Client: Which surface of the target does the binder cover?

Consultant: A patch of loops and strand edge, flanked by a helix, on an Rrf2 family transcriptional regulator from Candidatus Saccharibacteria. No measurements back this discussion; structures and outcomes alike are predictions.

Client: The target sequence is: MDDWSIVPVRLSTATEQACCILALIASRNLSPITNAELSERMAVSPSYLAKITRRLVVAELISSEPGAKGGFVLARPMRLITLLMVVEAIEGDEPFFQPAGIVERVFKNRRRAVEKGMSVVQEKMHEAELAWRRSLSSVTIQEIIDDALKGEML

The starting binder, a 64-residue minibinder with three helices, is: LTPRDRLEIRLYERGRARHFRLMRKAEAGGLTPRERRWVERFRAVAFGSDPIDHVAEFAALLRA

Structure prediction before any mutation:
Amino acid sequence: MDDWSIVPVRLSTATEQACCILALIASRNLSPITNAELSERMAVSPSYLAKITRRLVVAELISSEPGAKGGFVLARPMRLITLLMVVEAIEGDEPFFQPAGIVERVFKNRRRAVEKGMSVVQEKMHEAELAWRRSLSSVTIQEIIDDALKGEML
Amino acid sequence: LTPRDRLEIRLYERGRARHFRLMRKAEAGGLTPRERRWVERFRAVAFGSDPIDHVAEFAALLRA
Repeated sequence: MDDWSIVPVRLSTATEQACCILALIASRNLSPITNAELSERMAVSPSYLAKITRRLVVAELISSEPGAKGGFVLARPMRLITLLMVVEAIEGDEPFFQPAGIVERVFKNRRRAVEKGMSVVQEKMHEAELAWRRSLSSVTIQEIIDDALKGEML
Repeated sequence: LTPRDRLEIRLYERGRARHFRLMRKAEAGGLTPRERRWVERFRAVAFGSDPIDHVAEFAALLRA
């Protein structure tokens, strides 16, 4: 039980569900899709679904159309929605590595060595984070859907 | 997002609003052939994969 609390960053299932929501909305050709229909299609409660769609609205990836025939539509073309945008809408954009100063407190008599070592750790953590973000920003939801459909009939 | 991307989003939003009005008109009594072609073209620009100038295409649609 305690071991999984030290696992590196793990994206939630909500990110996968958000991608699914975007694909469902896109498949409607600008006809709004209701929270009830999304809840049915995804087999999740309306209250859980609302948490995900609210994040997507705040991130300006989807928009809510009012009225009895309303529901969700894309807020921008799929070419302008990167996978990184979806991940950040759900998971946030805080830095991965936020040290608390523990090593500095434990090794007070070794301040220069600790500072040098921690500088290297922070540099490598930052480089890894940037590479991860570059990878996710290099693909759009449009490209993912297009690639998926090339192998199958529409 | 680049300034041109933001312009594309604004034009898309305006086109989406017209598309929504046309869908209500379609339910009430149908669309003219011109209106049907507009709807089809707007969807193609918004969701298609063709390499086009999206800003120019949305702008042309909104002028029509």

Consultant: Its first helix lies across target L30 and L74 to L80, its second meets N29 and L30, and its third reaches R79. Each variant is compared with the template, the best design so far. Swapped residues are always the binder's, and the partners they touch are the target's.

Client: In helix 1, M23 has no steady contact; in helix 2, F47 rests on N29 and L30. What happens to affinity with M23L and F47N?

Consultant: Predicted affinity rises, and both swaps enter the template. L23 packs on S31, while N47 hydrogen-bonds to N29 and, through its backbone, to Q142. An amide may suit this polar edge better than a ring, though either swap could be responsible.

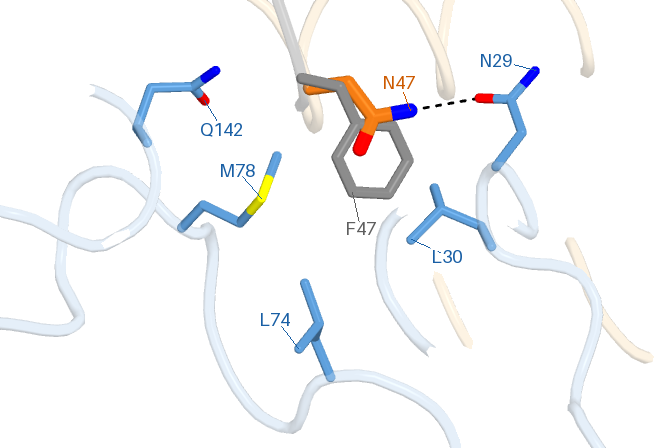
F47N near target N29, L30 and Q142, with the old side chain gray, the new one orange and target residues blue. Dashes in these pictures mark polar contacts in a single prediction; a bond that most other predictions lack is treated as absent in the text.

Client: E8, in helix 1, forms a salt bridge with R79 and touches L80. Loop residue S49 touches Q142 and hydrogen-bonds to D146. Would you expect E8F with S49E to destabilise the complex?

Consultant: Yes, probably severely, so the template stays. F8 lies against P77 and R79 but cannot pair charges, and E49 finds no steady partner. Two polar links disappear, and acidic D146 may repel the glutamate.

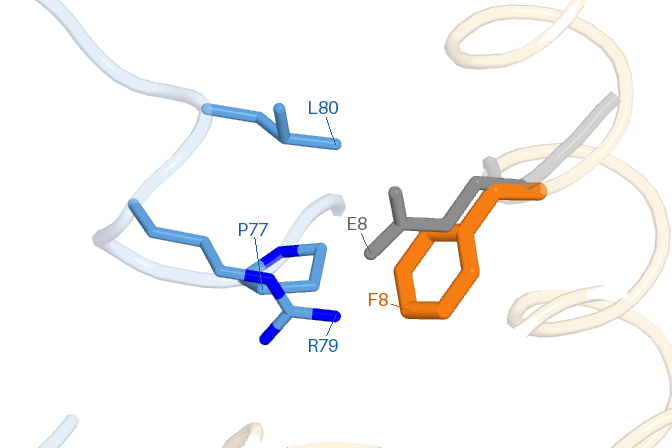
E8F beside target P77, R79 and L80.

Client: H19, in helix 1, sits on L30, and loop residue G48 grazes R79 and Q142. What happens to binding with H19Y and G48Q?

Consultant: It is predicted to weaken. Y19 still sits on L30, and Q48 only brushes R79. Binder Y12, R16 and L23 each lose a contact, so the extra bulk may unsettle helix 1.

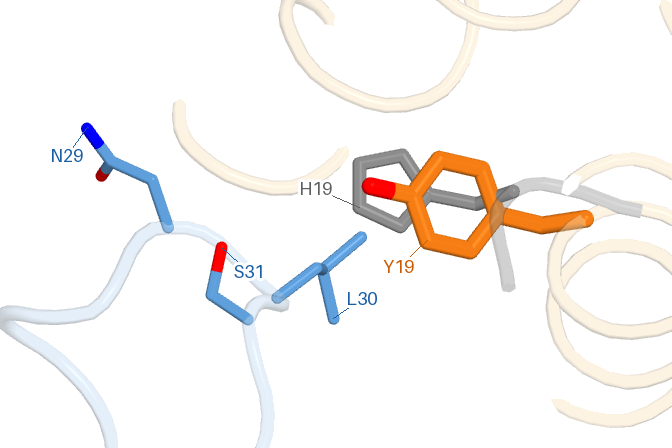
H19Y beside target N29, L30 and S31.

Client: Y12 nestles among L30, L74, A75, R76 and P77, hydrogen-bonding to the L74 backbone. F20, further along helix 1, touches P32, E65 and G70. How does affinity respond to Y12S and F20L?

Consultant: Predicted affinity falls sharply, and no reliable bound arrangement emerges. Serine is too short to fill the tyrosine's niche, a plausible cause, although position 20 changes too.

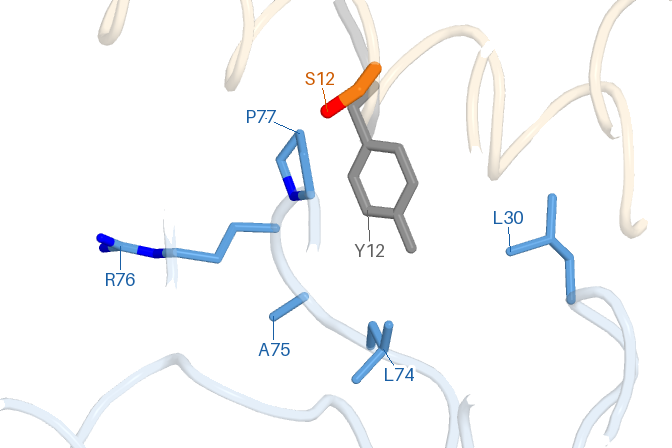
Y12S among target L30 and L74 to P77.

Client: Would E8L with Y12N destabilise the complex, given E8's salt bridge to R79 and Y12's grip around L74?

Consultant: Yes, it is likely much less stable. L8 touches P77 and L80, and N12 reaches only P77. The salt bridge, the backbone hydrogen bond and most of the ring's packing vanish together, and each could contribute.

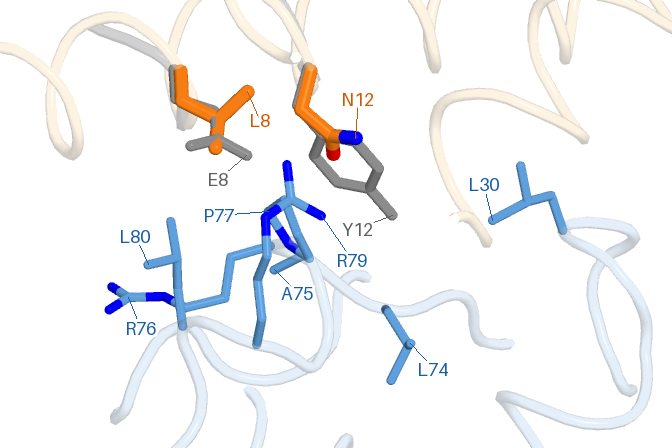
Y12N and E8L beside target L30, L74 to P77, R79 and L80.

Client: Y12 lies along L74 to P77, and F20 on P32, E65 and G70. What if we go with Y12L and F20W?

Consultant: Modelled binding gets weaker. W20 adds K69 to those partners, but L12 keeps only R76 and P77. Leucine may preserve some of the nonpolar packing, yet it has no hydroxyl for the L74 backbone.

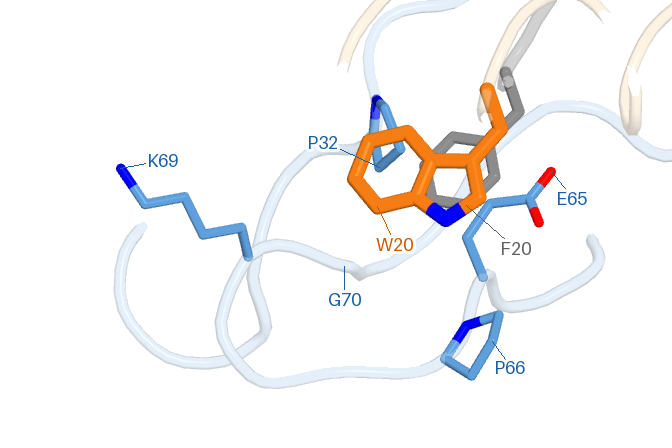
F20W near target P32, E65, K69 and G70.

Client: In helix 1, E13 hardly reaches A75. R16 pairs with E65, touches V73 and hydrogen-bonds to the L74 and A75 backbone. What do E13N and R16M do to affinity?

Consultant: Computed affinity rises, and this becomes the template. N13 hydrogen-bonds to the A75 backbone, while M16 packs between L30 and V73. The pair seems to divide the work, one binding backbone and the other covering nonpolar side chains, which may outweigh the lost salt bridge.

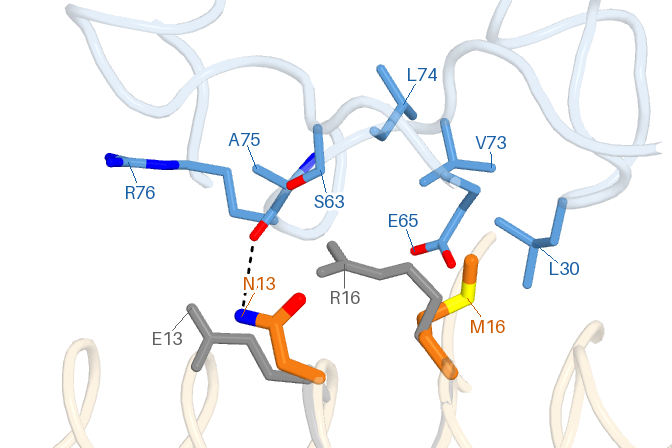
R16M and E13N near target L30, E65, V73 and A75.

Client: E8 pairs with R79 and touches L80, while H54, in helix 3, packs against R79 and hydrogen-bonds to it. Would E8Y with H54Y destabilise the complex?

Consultant: Yes, it likely does. Both tyrosines touch and hydrogen-bond to R79, and Y8 also contacts P77 and L80. Neutral hydroxyls may be a poor substitute for a carboxylate beside that arginine.

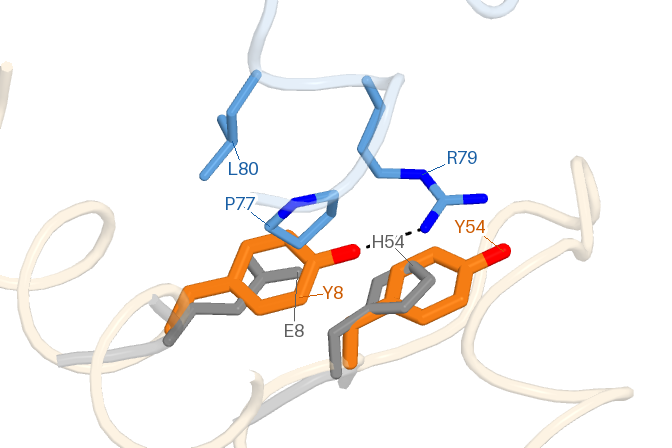
E8Y and H54Y around target P77, R79 and L80.

Client: I9, in helix 1, covers R76 and L80. R43, in helix 2, lies on N29 and L30, hydrogen-bonding to S31 and the N29 backbone. What happens to binding with I9E and R43L?

Consultant: It is predicted to get much weaker. E9 forms a salt bridge with R76, but leaves L80 and sits near the like charge of target E60. L43 keeps the packing without the hydrogen bonds. Those costs apparently exceed the gain.

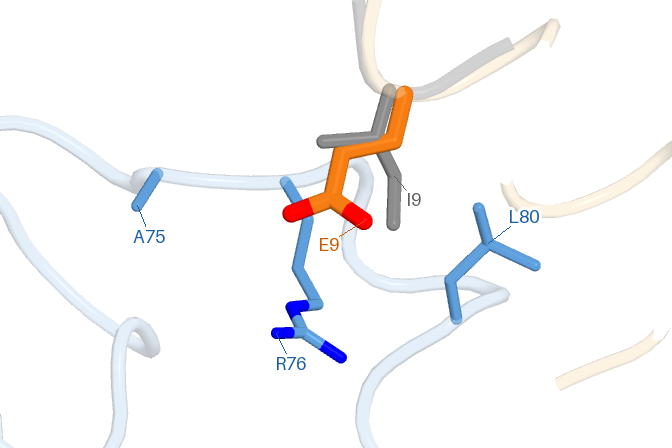
I9E near target A75, R76 and L80.

Client: Y12 now contacts L74 to P77, and F20 touches P32 and E65. Where does affinity go with Y12K and F20D?

Consultant: Far down, in the prediction, with no trustworthy docking of the binder. Lysine would put a charge in the ring's niche near R76, and aspartate would face acidic E65. Either could be disruptive.

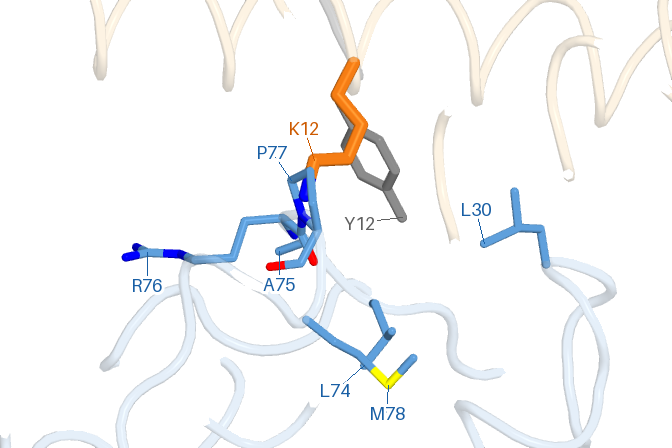
Y12K overlaid on the template's pose, near target L30 and L74 to P77.

Client: L1, at the binder's tip, touches M85, and F20 rests on P32 and E65. Would you expect L1M with F20L to destabilise the complex?

Consultant: No, it is likely stabilised, and both swaps join the template. M1 merely grazes R76 and L20 keeps both partners, so the contacts don't explain the gain. It does suggest that Y12S was the main problem in the earlier variant containing F20L.

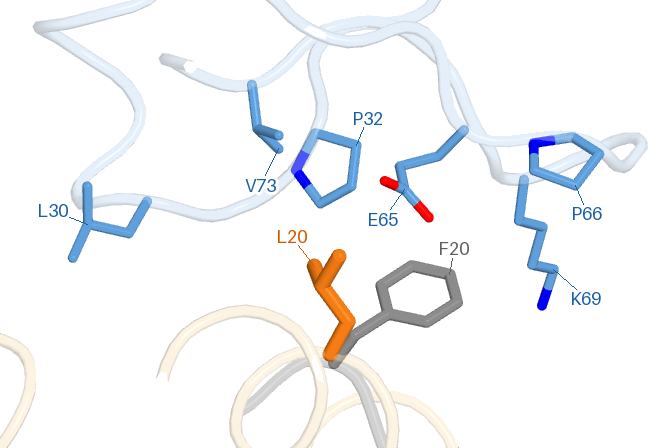
F20L near target L30, P32 and E65.

Client: R43 hydrogen-bonds to S31 and the N29 backbone, and H54 to R79. What happens to binding with R43Q and H54M?

Consultant: Predicted binding weakens. Q43 still packs on N29 and L30 and hydrogen-bonds to N29, but loses S31. M54 touches R79 with no hydrogen bond. Packing alone probably cannot replace those polar links.

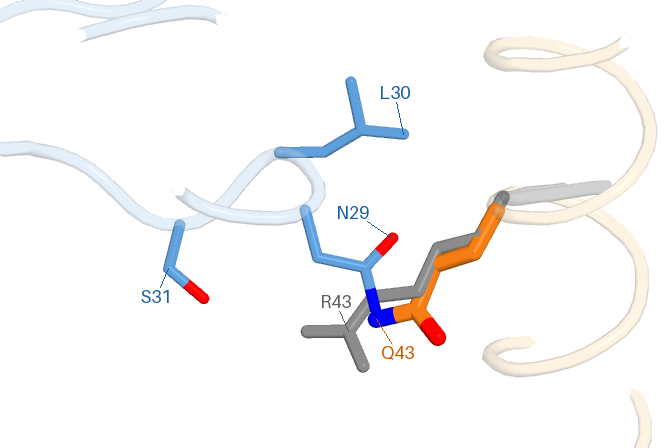
R43Q beside target N29, L30 and S31.

Client: R43 holds N29 to S31, while nearby A46 only skims L30 and P77. What does R43Q with A46W do to affinity?

Consultant: Expected affinity falls. W46 spreads over L30, L74, P77 and M78, but Q43 keeps only L30. Either the added packing fails to repay the arginine's hydrogen bonds, or the large ring crowds the site.

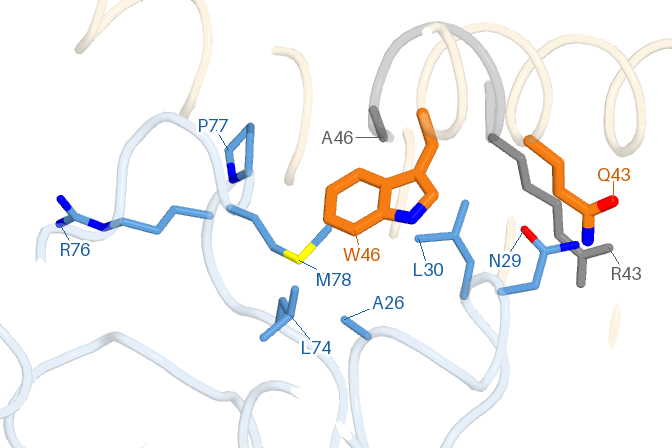
A46W and R43Q near target N29, L30, L74, P77 and M78.

Client: With Y12 against L74 to P77 and H54 against R79, would Y12K plus H54V destabilise the complex?

Consultant: Yes, likely by a wide margin, and the binder's placement becomes uncertain. Y12K gives this result with two different accompanying swaps, which points toward position 12, although valine also cannot replace histidine's hydrogen bond.

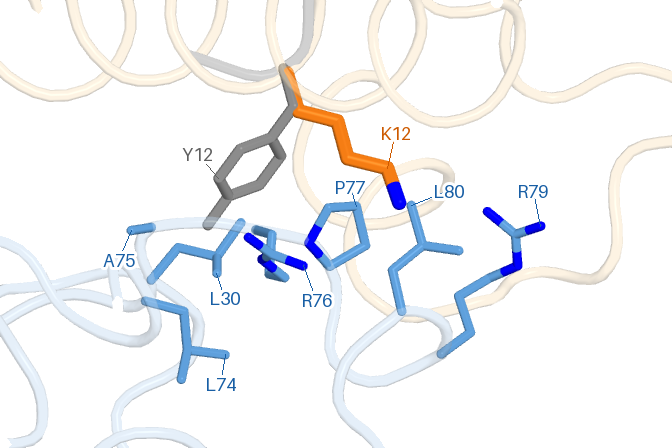
Y12K overlaid on the template's pose, near target L74 to P77 and R79.

Client: M16 packs on L30 and V73, and L20 on P32 and E65. What about binding with M16K and L20F?

Consultant: It gets weaker in the model. K16 keeps V73 and hydrogen-bonds to S63 and the L74 backbone, but leaves L30. F20 touches the same partners as leucine. Position 16 may prefer nonpolar packing to a charge, though restoring phenylalanine could also cost something.

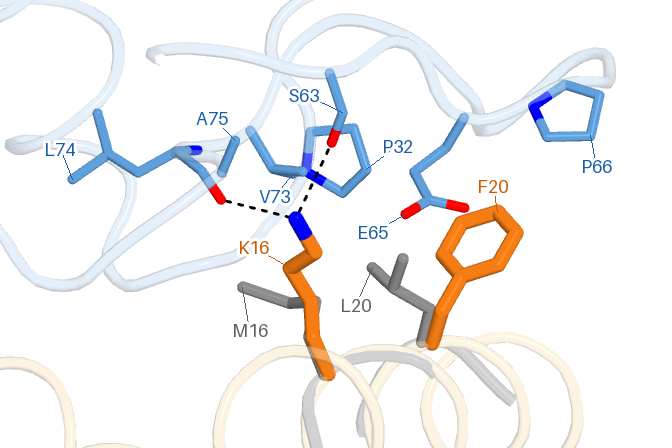
L20F and M16K near target P32, S63, E65, V73 and L74.

Client: I9 covers R76 and L80, and N47 hydrogen-bonds to N29. How does affinity change with I9Q and N47Q?

Consultant: It is predicted to fall. Q47 keeps a bond to N29 and adds packing there and on L30. Q9 retains R76 but leaves L80 and bonds to the A75 backbone, while binder N13 loses its own bond there. That looks like an exchanged hydrogen bond at the price of nonpolar contact.

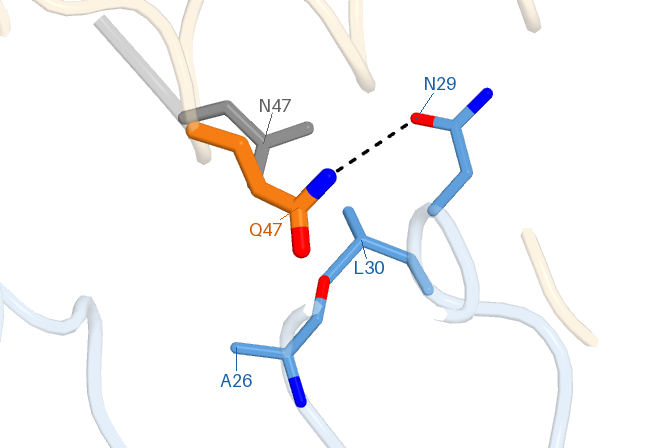
N47Q beside target A26, N29 and L30.

Client: L20 rests on P32 and E65, and R43 holds N29 to S31. Would L20N with R43T destabilise the complex?

Consultant: Yes, probably greatly. N20 hydrogen-bonds to E65 but loses P32, and T43 touches only L30. Threonine seems too short to reproduce arginine's bonds, and asparagine offers the proline little nonpolar surface.

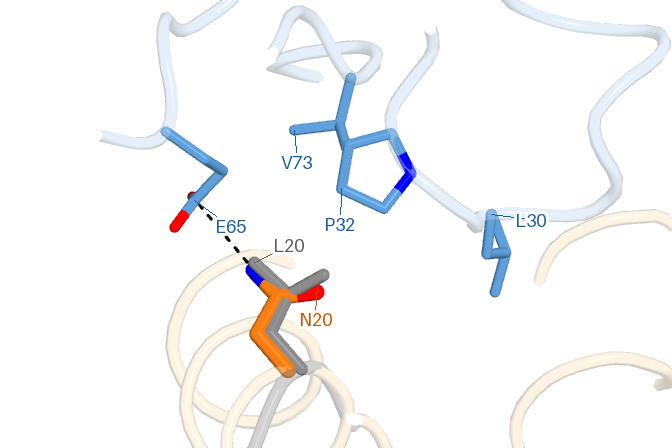
L20N near target L30, P32, E65 and V73.

Client: Which design is best overall?

Consultant: The template carrying L1M, E13N, R16M, F20L, M23L and F47N. It is predicted to bind far better than the start, with a confidently modelled interface. Its sequence is: MTPRDRLEIRLYNRGMARHLRLLRKAEAGGLTPRERRWVERFRAVANGSDPIDHVAEFAALLRA

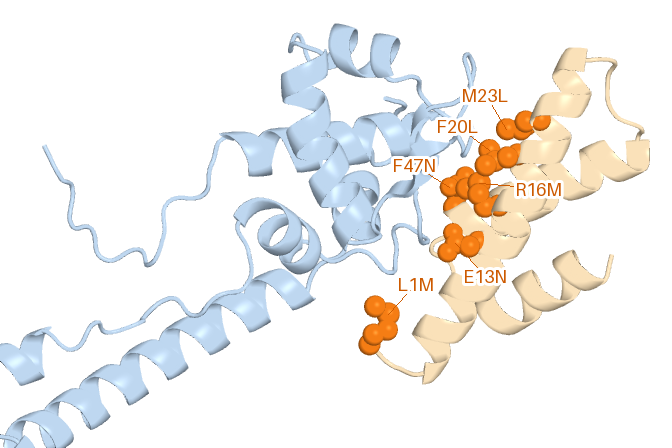
The final complex, with the target pale blue, the binder pale orange and side chains that differ from the start as orange spheres.

Client: So what does this target want from a binder?

Consultant: Every swap comes paired, so individual preferences are inferences. The predictions most clearly favor Y12, with its ring along target L74 to P77 and a hydrogen bond to the backbone. Around it they favor nonpolar side chains: binder I9 on R76 and L80, M16 on L30 and V73, L20 on P32, and L23 on S31. At the rim they favor matched polar groups: binder E8 and H54 for R79, N13 for the A75 backbone, R43 for N29 and S31, N47 for N29, and S49 for D146.

They disfavor smaller or charged residues at binder position 12, polar ones at 9 and 20, shorter ones at 43, losing the acid at 8, and adding an acid near target E60, E65 or D146. Larger aromatic rings bring no predicted gain in these variants, even when they touch more of the target.